# Reading a minibinder interface on an Lrp/AsnC regulator

The target is an Lrp/AsnC family transcriptional regulator from an uncultured Celeribacter species, possibly just one domain of it. Its binding site combines an exposed strand near the C-terminus with a neighbouring helix. The binder is a 70-residue miniprotein.

Target sequence: MQTDDADRRILRQLQADPAAPAAELAERAGVTPATFTRRLERMRAGGIVSAIREEVDWRALGYAVEVSLRITLDKTEPRAFDEFIAAAREVPEVINIGTFLGRVDARLLVIARDLADYQRIYRDKILTLPHMTDIEALMQVATIKDSQSVPL

Starting binder: RKFLKNNGLYLRISRKEMKEFYEYIEEKFGPMTKEELEEFEKTKEYTKLFFEFFSDDYEENFDEFWKALQ

A model of the two together, with the target as the first chain:
């Protein structure tokens, strides 16, 4: 599928403000709302546009604790990786799962409201995951102005 | 085992170290039910002990960390 200058203007506006109303995006892109809709539908059908995603600031939603877990899996169990991942995907507080070549290590990004919430999640939802032989946590605690989260 | 970085407080904690921390809690306060432990985990005392156990400079930043965790 080929795109023209109008298509690229539409994509730039959509990426800049995905939640804006279509009429507003069309105006910013210099096209009519009807043209915007037809071009976007064509780009979706052609596979150029697959999803619109927003980034969420978890700290603004009250999640003060963020932990990256490195998980070492049982190397002697051929189904360890697949069973671990299937179970980990069911944990709501795990917002990202990363994998490595060789399928013996995984990384989980866990969010929690506070330390007590994290310990409950860790005990009830992380330690219960199958096939783990080790866990190493890198816990990032909400920062203060002297901790470099705010350049002052 | 733990360190502070330019981009905030980071605690590196192994599974073994977390187990050792809870063994320390049990030694200090005696055994607790799950419900008692979860209630204790909400207290400032618990958070202070957590950072004392895992952080080299907890006293410098504790009150600010406590506020941030609320």
């Amino acid at each position: 599928m080929q795109t023209d200058d109008a298509d690229r203007r539409i994509l730039r506006q959509l990426q800049a403000d995905p939640a804006a109303p279509a009429a507003e995006l069309a105006e910013r892109a210099g096209v009519t709302p009807a043209t915007f809709t037809r071009r976007l539908e064509r780009m979706r059908a052609g596979g150029i546009v697959s999803a619109i995603r927003e980034e969420v600031d978890w700290r603004a939603l009250g999640y003060a604790v963020e932990v990256s877990l490195r998980i070492t899996l049982d190397k002697t169990e051929p189904r360890a990786f697949d069973e671990f991942i299937a179970a980990a995907r069911e944990v709501p507080e795990v917002i990202n799962i990363g994998t490595f070549l060789g399928r013996v290590d995984a990384r989980l990004l866990v969010i929690a409201r506070d330390l007590a919430d994290y310990q409950r999640i860790y005990r009830d939802k992380i330690l219960t995951l199958p096939h783990m032989t080790d866990i190493e946590a890198l816990m990032q605690v909400a920062t203060i102005k002297d901790s470099q989260s705010v350049p002052l | 085992r733990k360190f502070l970085k330019n981009n905030g407080l980071y605690l590196r904690i192994s599974r073994k170290e977390m187990k050792e921390f809870y063994e320390y809690i049990e030694e200090k306060f005696g055994p607790m039910t799950k419900e008692e432990l979860e209630e204790f985990e909400k207290t400032k005392e618990y958070t202070k002990l957590f950072f004392e156990f895992f952080s080299d400079d907890y006293e410098e930043n504790f009150d600010e960390f406590w506020k941030a965790l609320q």

Initially, binder residues 9 to 15 run alongside target residues I135 to V141, making backbone hydrogen bonds, while binder helices face the target helix spanning L115 to D124. All structures and binding outcomes here are computed estimates, and none has been measured. Each design modifies the template, meaning the best binder so far.

## 1. L9V/R15G/K67E

Binder strand residue L9 makes a backbone hydrogen bond with target V141. R15, in helix 1, makes one with target I135 and also packs against it. K67, in helix 4, has no steady contact.

L9V/R15G/K67E probably improves binding, according to the prediction, and becomes the template. V9 adds a backbone bond to target A142, G15 keeps only its backbone bond, and E67 stays out of contact. Valine suits strands and may steady the pairing, though its contribution is not isolated.

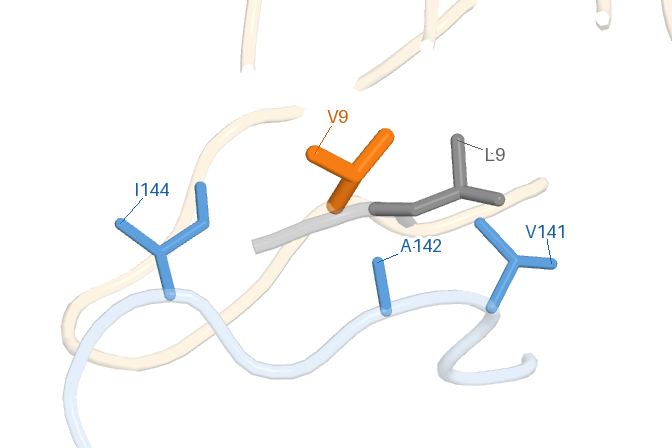
L9V beside target V141, A142 and I144, with the old side chain gray, the new one orange and target residues blue. In every panel, a dashed line is a polar contact in that particular model; a bond that most other predictions lack is treated as absent in the text.

## 2. G8L/V9Q/Y10D

Loop residue G8 grazes the target around A142, V9 bonds to the backbone of target V141 and A142, and Y10 rests on target L138, M139 and Q140.

By the model's reckoning, this variant binds about as well as the template, which stays. In a shifted pose, L8 packs on target A142, Q9 loses its bond there, and D10 trades packing for a hydrogen bond to target Q140. Gains and losses may cancel.

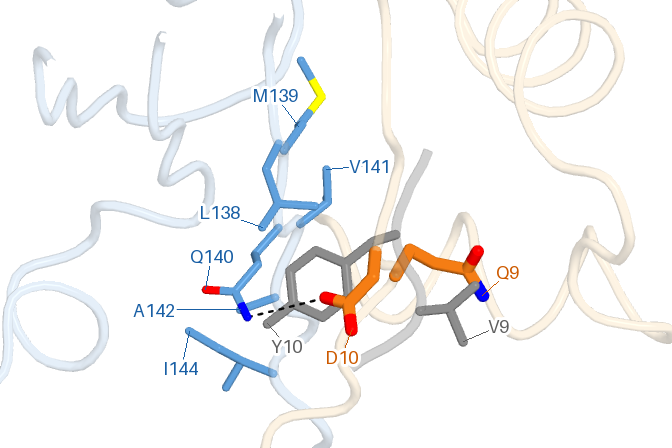
Y10D and V9Q along target residues L138 to A142.

## 3. L11Y/Y22L

Strand residue L11 pairs with the backbone of target M139 and packs against target V141. Y22, in helix 1, leans on target Q119.

The predicted outcome is a large loss of binding. No reliable pose emerges, so explanations are tentative: tyrosine may be too bulky at 11, or leucine may fit poorly against the target's glutamine.

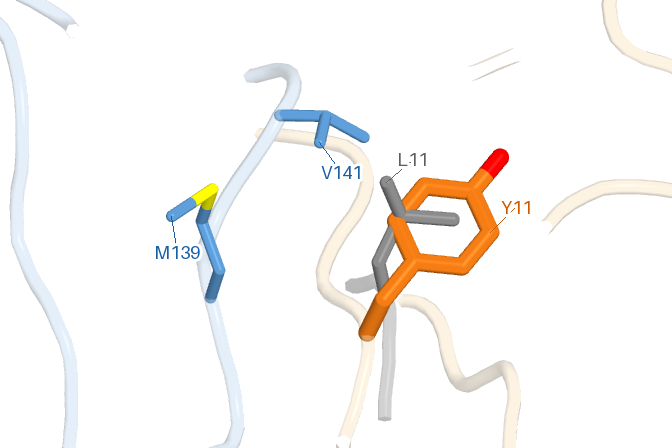
L11Y laid onto the earlier pose, near target M139 and V141.

## 4. Y46I/F51I

Both residues lie in binder helix 3. Y46 packs on target L115 and hydrogen-bonds to target Q119, while F51 covers target V141.

What happens to predicted binding is that it falls sharply, and the model cannot place the binder confidently. Isoleucine is hydrophobic, but it lacks a ring's reach and tyrosine's hydroxyl, so either change could leave a gap.

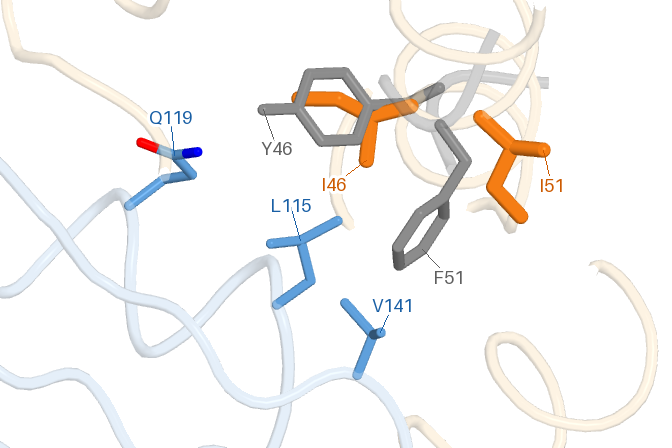
Y46I and F51I laid onto the earlier pose, facing target L115, Q119 and V141.

## 5. G8P/Y10E

G8 only brushes the target near A142, and Y10 lies across target L138 to Q140.

Bearing G8P/Y10E, the binder is predicted to bind more strongly, and it becomes the template. P8 packs on target Q140 and A142. E10 packs on target L138 and hydrogen-bonds to target Q140. Binder N7 gains contacts with target T143 and D146, although binder R12 loses its salt bridge to target E136. Proline may stiffen the loop and position N7, while glutamate offers more reach than aspartate; the two effects cannot be separated.

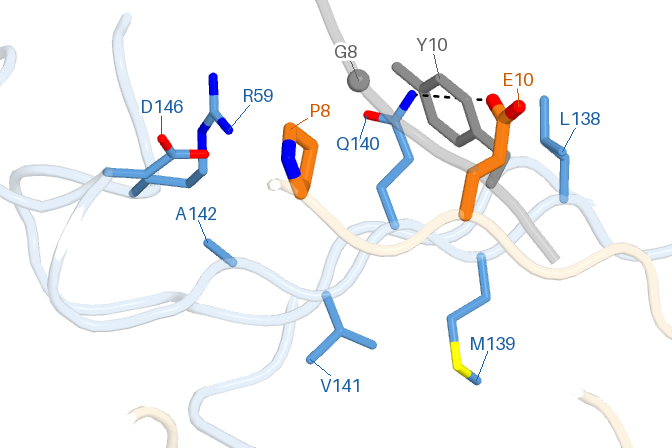
Y10E and G8P near target L138, Q140 and A142.

## 6. P8H/A68L/L69Y

P8 sits against target Q140 and A142. In helix 4, A68 packs on target T143 and bonds to the backbone of target I144, while L69 barely reaches the target.

Predicted affinity for this variant goes down. L68 packs on target T143 and I144, and Y69 on target V65, L115 and V141. However, H8 loses target A142, and N7 now meets target T143 through its backbone. The rearranged loop may cost more than the added packing returns.

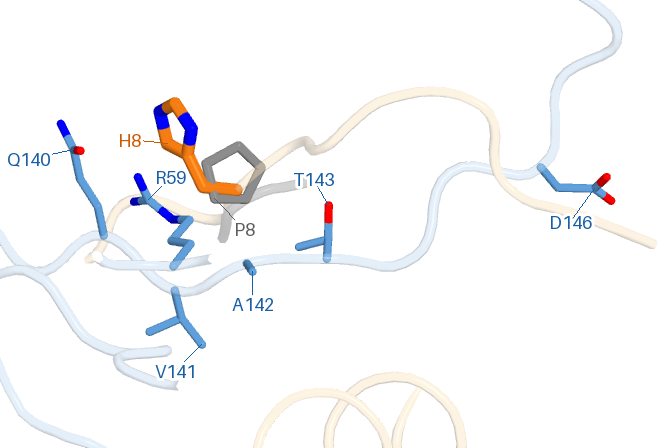
P8H near target Q140, A142 and T143.

## 7. L11V/E41D

L11 pairs with and packs against target M139. E41, in helix 2, touches target A116 and Q119 and forms a salt bridge with target R123.

L11V/E41D probably impairs binding severely, with no dependable pose predicted. Each change preserves chemical character but removes a carbon, suggesting that reach matters at one or both positions.

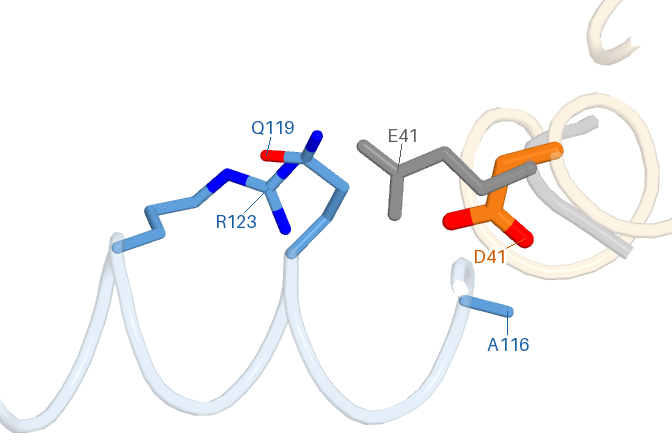
E41D laid onto the earlier pose, near target A116, Q119 and R123.

## 8. N7W/Y22H/F65L

Loop residue N7 hydrogen-bonds to target T143 and D146. Y22 packs on target Q119, and F65, in helix 4, on target T143.

By the model's reckoning, this variant is a far weaker binder than the template. W7 holds target T143 only through its own backbone, H22 hydrogen-bonds to target Q119, and L65 merely grazes target V141. Binder A68 and F51 also lose contacts. The changes plausibly loosen the grip on the target's loop.

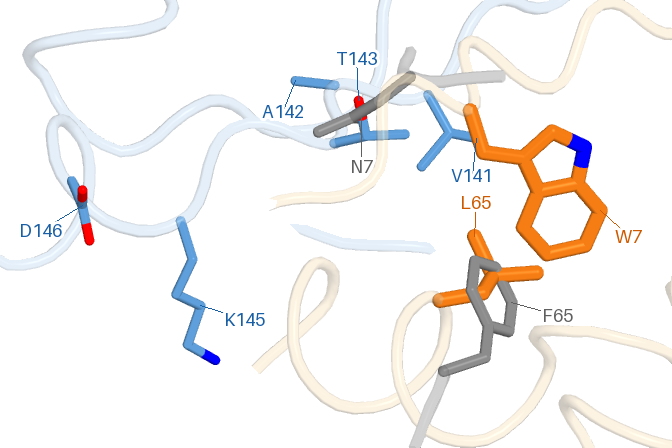
N7W and F65L near target V141, T143 and D146.

## 9. R12K/E38D/E41K

Strand residue R12 packs on target L138. In helix 2, E38 and E41 both form salt bridges with target R123, and E38 also touches target R120 and lies near target D124.

The computed outcome is a large loss of binding, without a trustworthy pose. Lysine at 41 would put positive charge beside the target's arginine, and aspartate at 38 might fall short of it. R12K may also contribute.

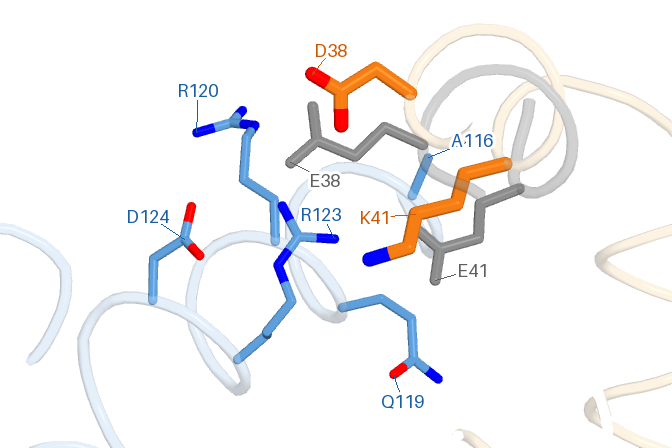
E41K and E38D with target Q119, R120, R123 and D124.

## 10. N7S/F50M

N7 bonds to target T143 and D146, while F50, in helix 3, rests on target L115 and M139.

Modelled binding drops steeply with N7S/F50M. S7 scarcely touches target T143, though M50 keeps both of its partners. The pose shifts, costing E10 its contacts and E38 its salt bridge. Serine may be too short to replace asparagine, but flexible methionine could also unsettle the fit.

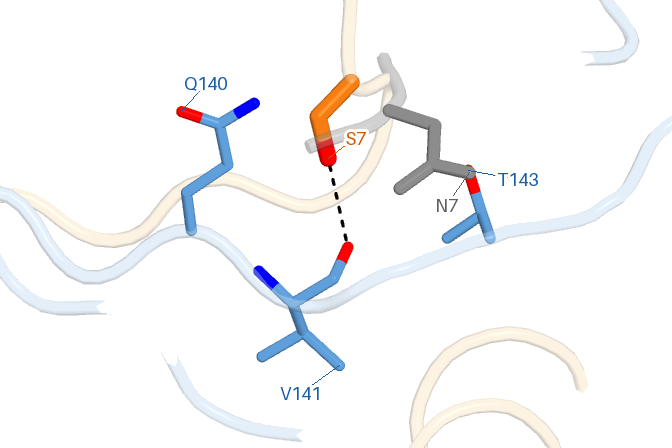
N7S near target Q140, V141 and T143, with the old binder laid onto the new pose.

## 11. I13V/E67P/L69R

Strand residue I13 pairs with the backbone of target A137. E67 has no steady partner, and L69 skims target V141 to T143.

Bearing these changes, the binder is expected to bind less strongly. V13 keeps the pairing and packs on target M139, P67 touches target T143, and R69 makes no lasting contact. The pose moves, and N7 loses its bonds to target T143. Proline may distort helix 4, or arginine may be unwelcome near hydrophobic surface.

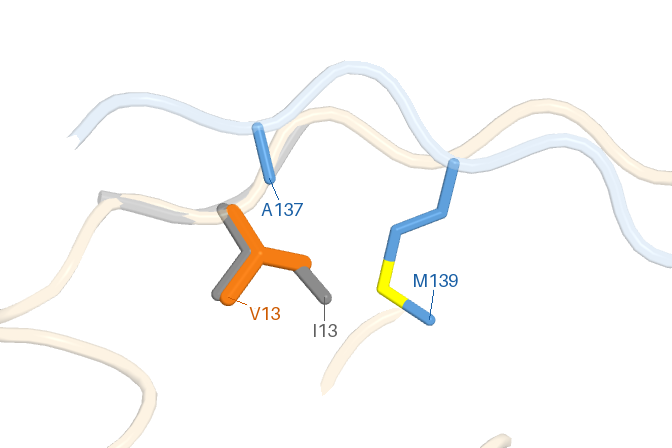
I13V beside target A137 and M139.

## 12. N7A/P8Y

N7 engages target T143 and D146, and P8 packs on target Q140 and A142.

Predicted affinity for this variant goes down greatly. A7 makes only a backbone bond with target T143, Y8 packs on target Q140 alone, and binder A68 loses its bond to target I144. Removing both the amide and the proline's rigidity probably weakens this loop's hold.

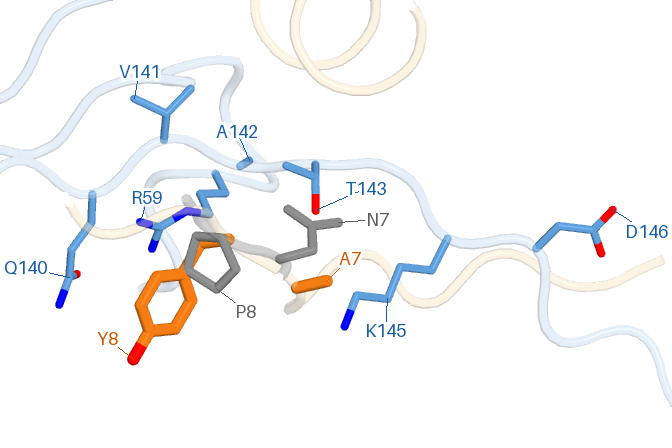
N7A and P8Y near target Q140, A142, T143 and D146.

## 13. K34R/F51Y/L69M

K34, in helix 2, forms a salt bridge with target D124. F51 packs on target V141, which L69 just brushes.

In the prediction, K34R/F51Y/L69M probably impairs binding. R34 keeps the bridge but crowds like-charged target R123, and binder E38 loses its bridge to that residue. Y51 makes only glancing contact, and M69 none that persists. Charge repulsion and poorer hydrophobic packing are both plausible causes.

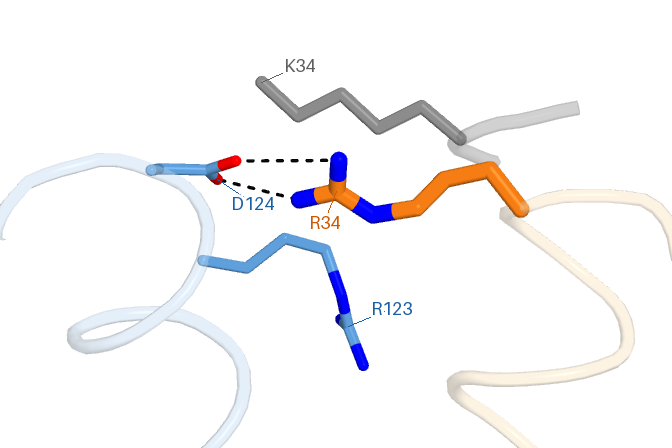
K34R beside target R123 and D124.

## 14. Y22D/P31K

Y22 packs on target Q119, whereas loop residue P31 has no steady target contact.

By the model's reckoning, this variant binds more weakly than the template. D22 hardly reaches target Q119, and K31 remains uninvolved. The pose shifts, and N7 loses its bonds to target T143. Losing the ring may matter, but the contacts cannot rule out an effect of P31K on the fold.

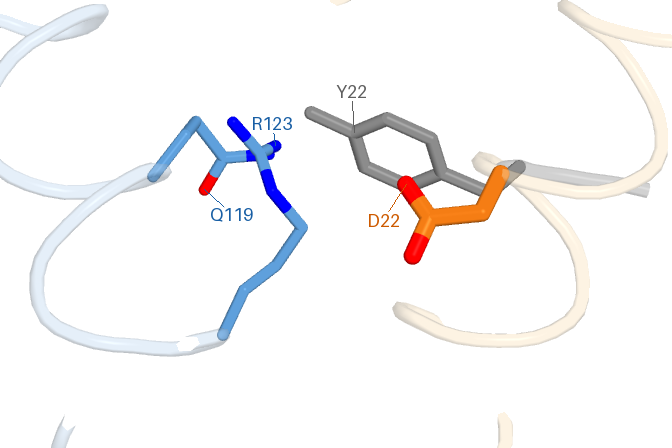
Y22D near target Q119 and R123.

## 15. I13L/F51A/L69M

I13 pairs with target A137, F51 covers target V141, and L69 sits at the interface's margin.

The predicted outcome is a large loss of binding. L13 keeps its pairing and touches target M139, A51 loses contact, and M69 packs on target L115 and V141. In the displaced pose, N7 and E10 lose contacts too. Alanine probably leaves a hollow that methionine cannot make up for.

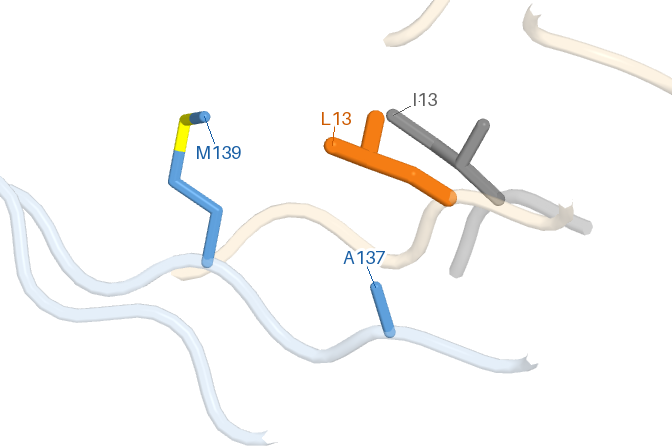
I13L beside target A137 and M139.

## 16. L11Q/Y46L

L11 pairs with and packs on target M139. Y46 contacts target L115 and hydrogen-bonds to target Q119.

Computed binding falls sharply with L11Q/Y46L, and the binder's placement becomes uncertain. Glutamine would bring a polar group to a hydrophobic contact, and leucine cannot supply tyrosine's hydrogen bond. Either could be responsible.

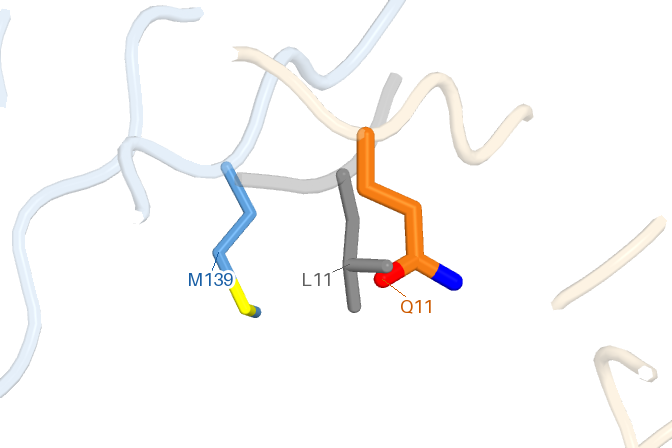
L11Q beside target M139.

## What the predictions favor

The best binder is design 5, carrying G8P/L9V/Y10E/R15G/K67E. It has a confidently modelled interface and is predicted to bind far better than the starting binder.

Its sequence: RKFLKNNPVELRISGKEMKEFYEYIEEKFGPMTKEELEEFEKTKEYTKLFFEFFSDDYEENFDEFWEALQ

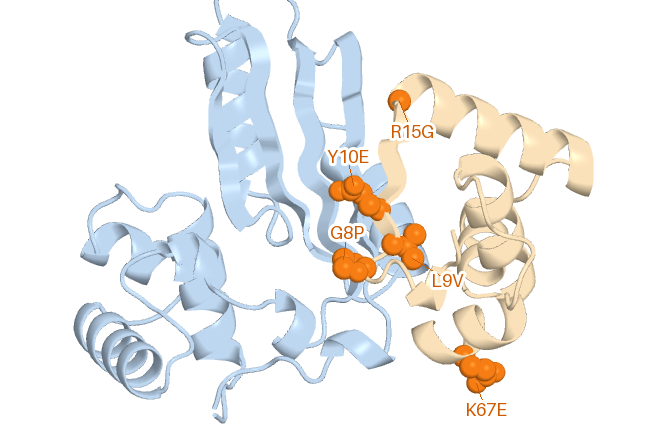
The whole complex, with the target pale blue, the binder pale orange and side chains that differ from the start as orange spheres.

Every design combines changes, so preferences at single positions remain inferences. The predictions favor backbone pairing from binder positions 9, 11, 13 and 15 to the target stretch I135 to V141, with valine at 9, glutamate at 10 and a medium-sized hydrophobic leucine at 11. Just ahead of that strand, they favor asparagine at 7 for target T143 and D146, and proline at 8 against target Q140 and A142.

Aromatic side chains suit the adjoining surface: binder Y46, F50 and F51 cover target L115, M139 and V141, Y22 meets target Q119, and F65 meets target T143. Along the target helix, the favored partners are glutamates at binder 38 and 41 for target R123, and lysine at 34 for target D124.

The changes to avoid, on these predictions, are replacing N7 or L11, shrinking the aromatic residues, shortening the helix 2 glutamates, and adding positive charge beside target R123.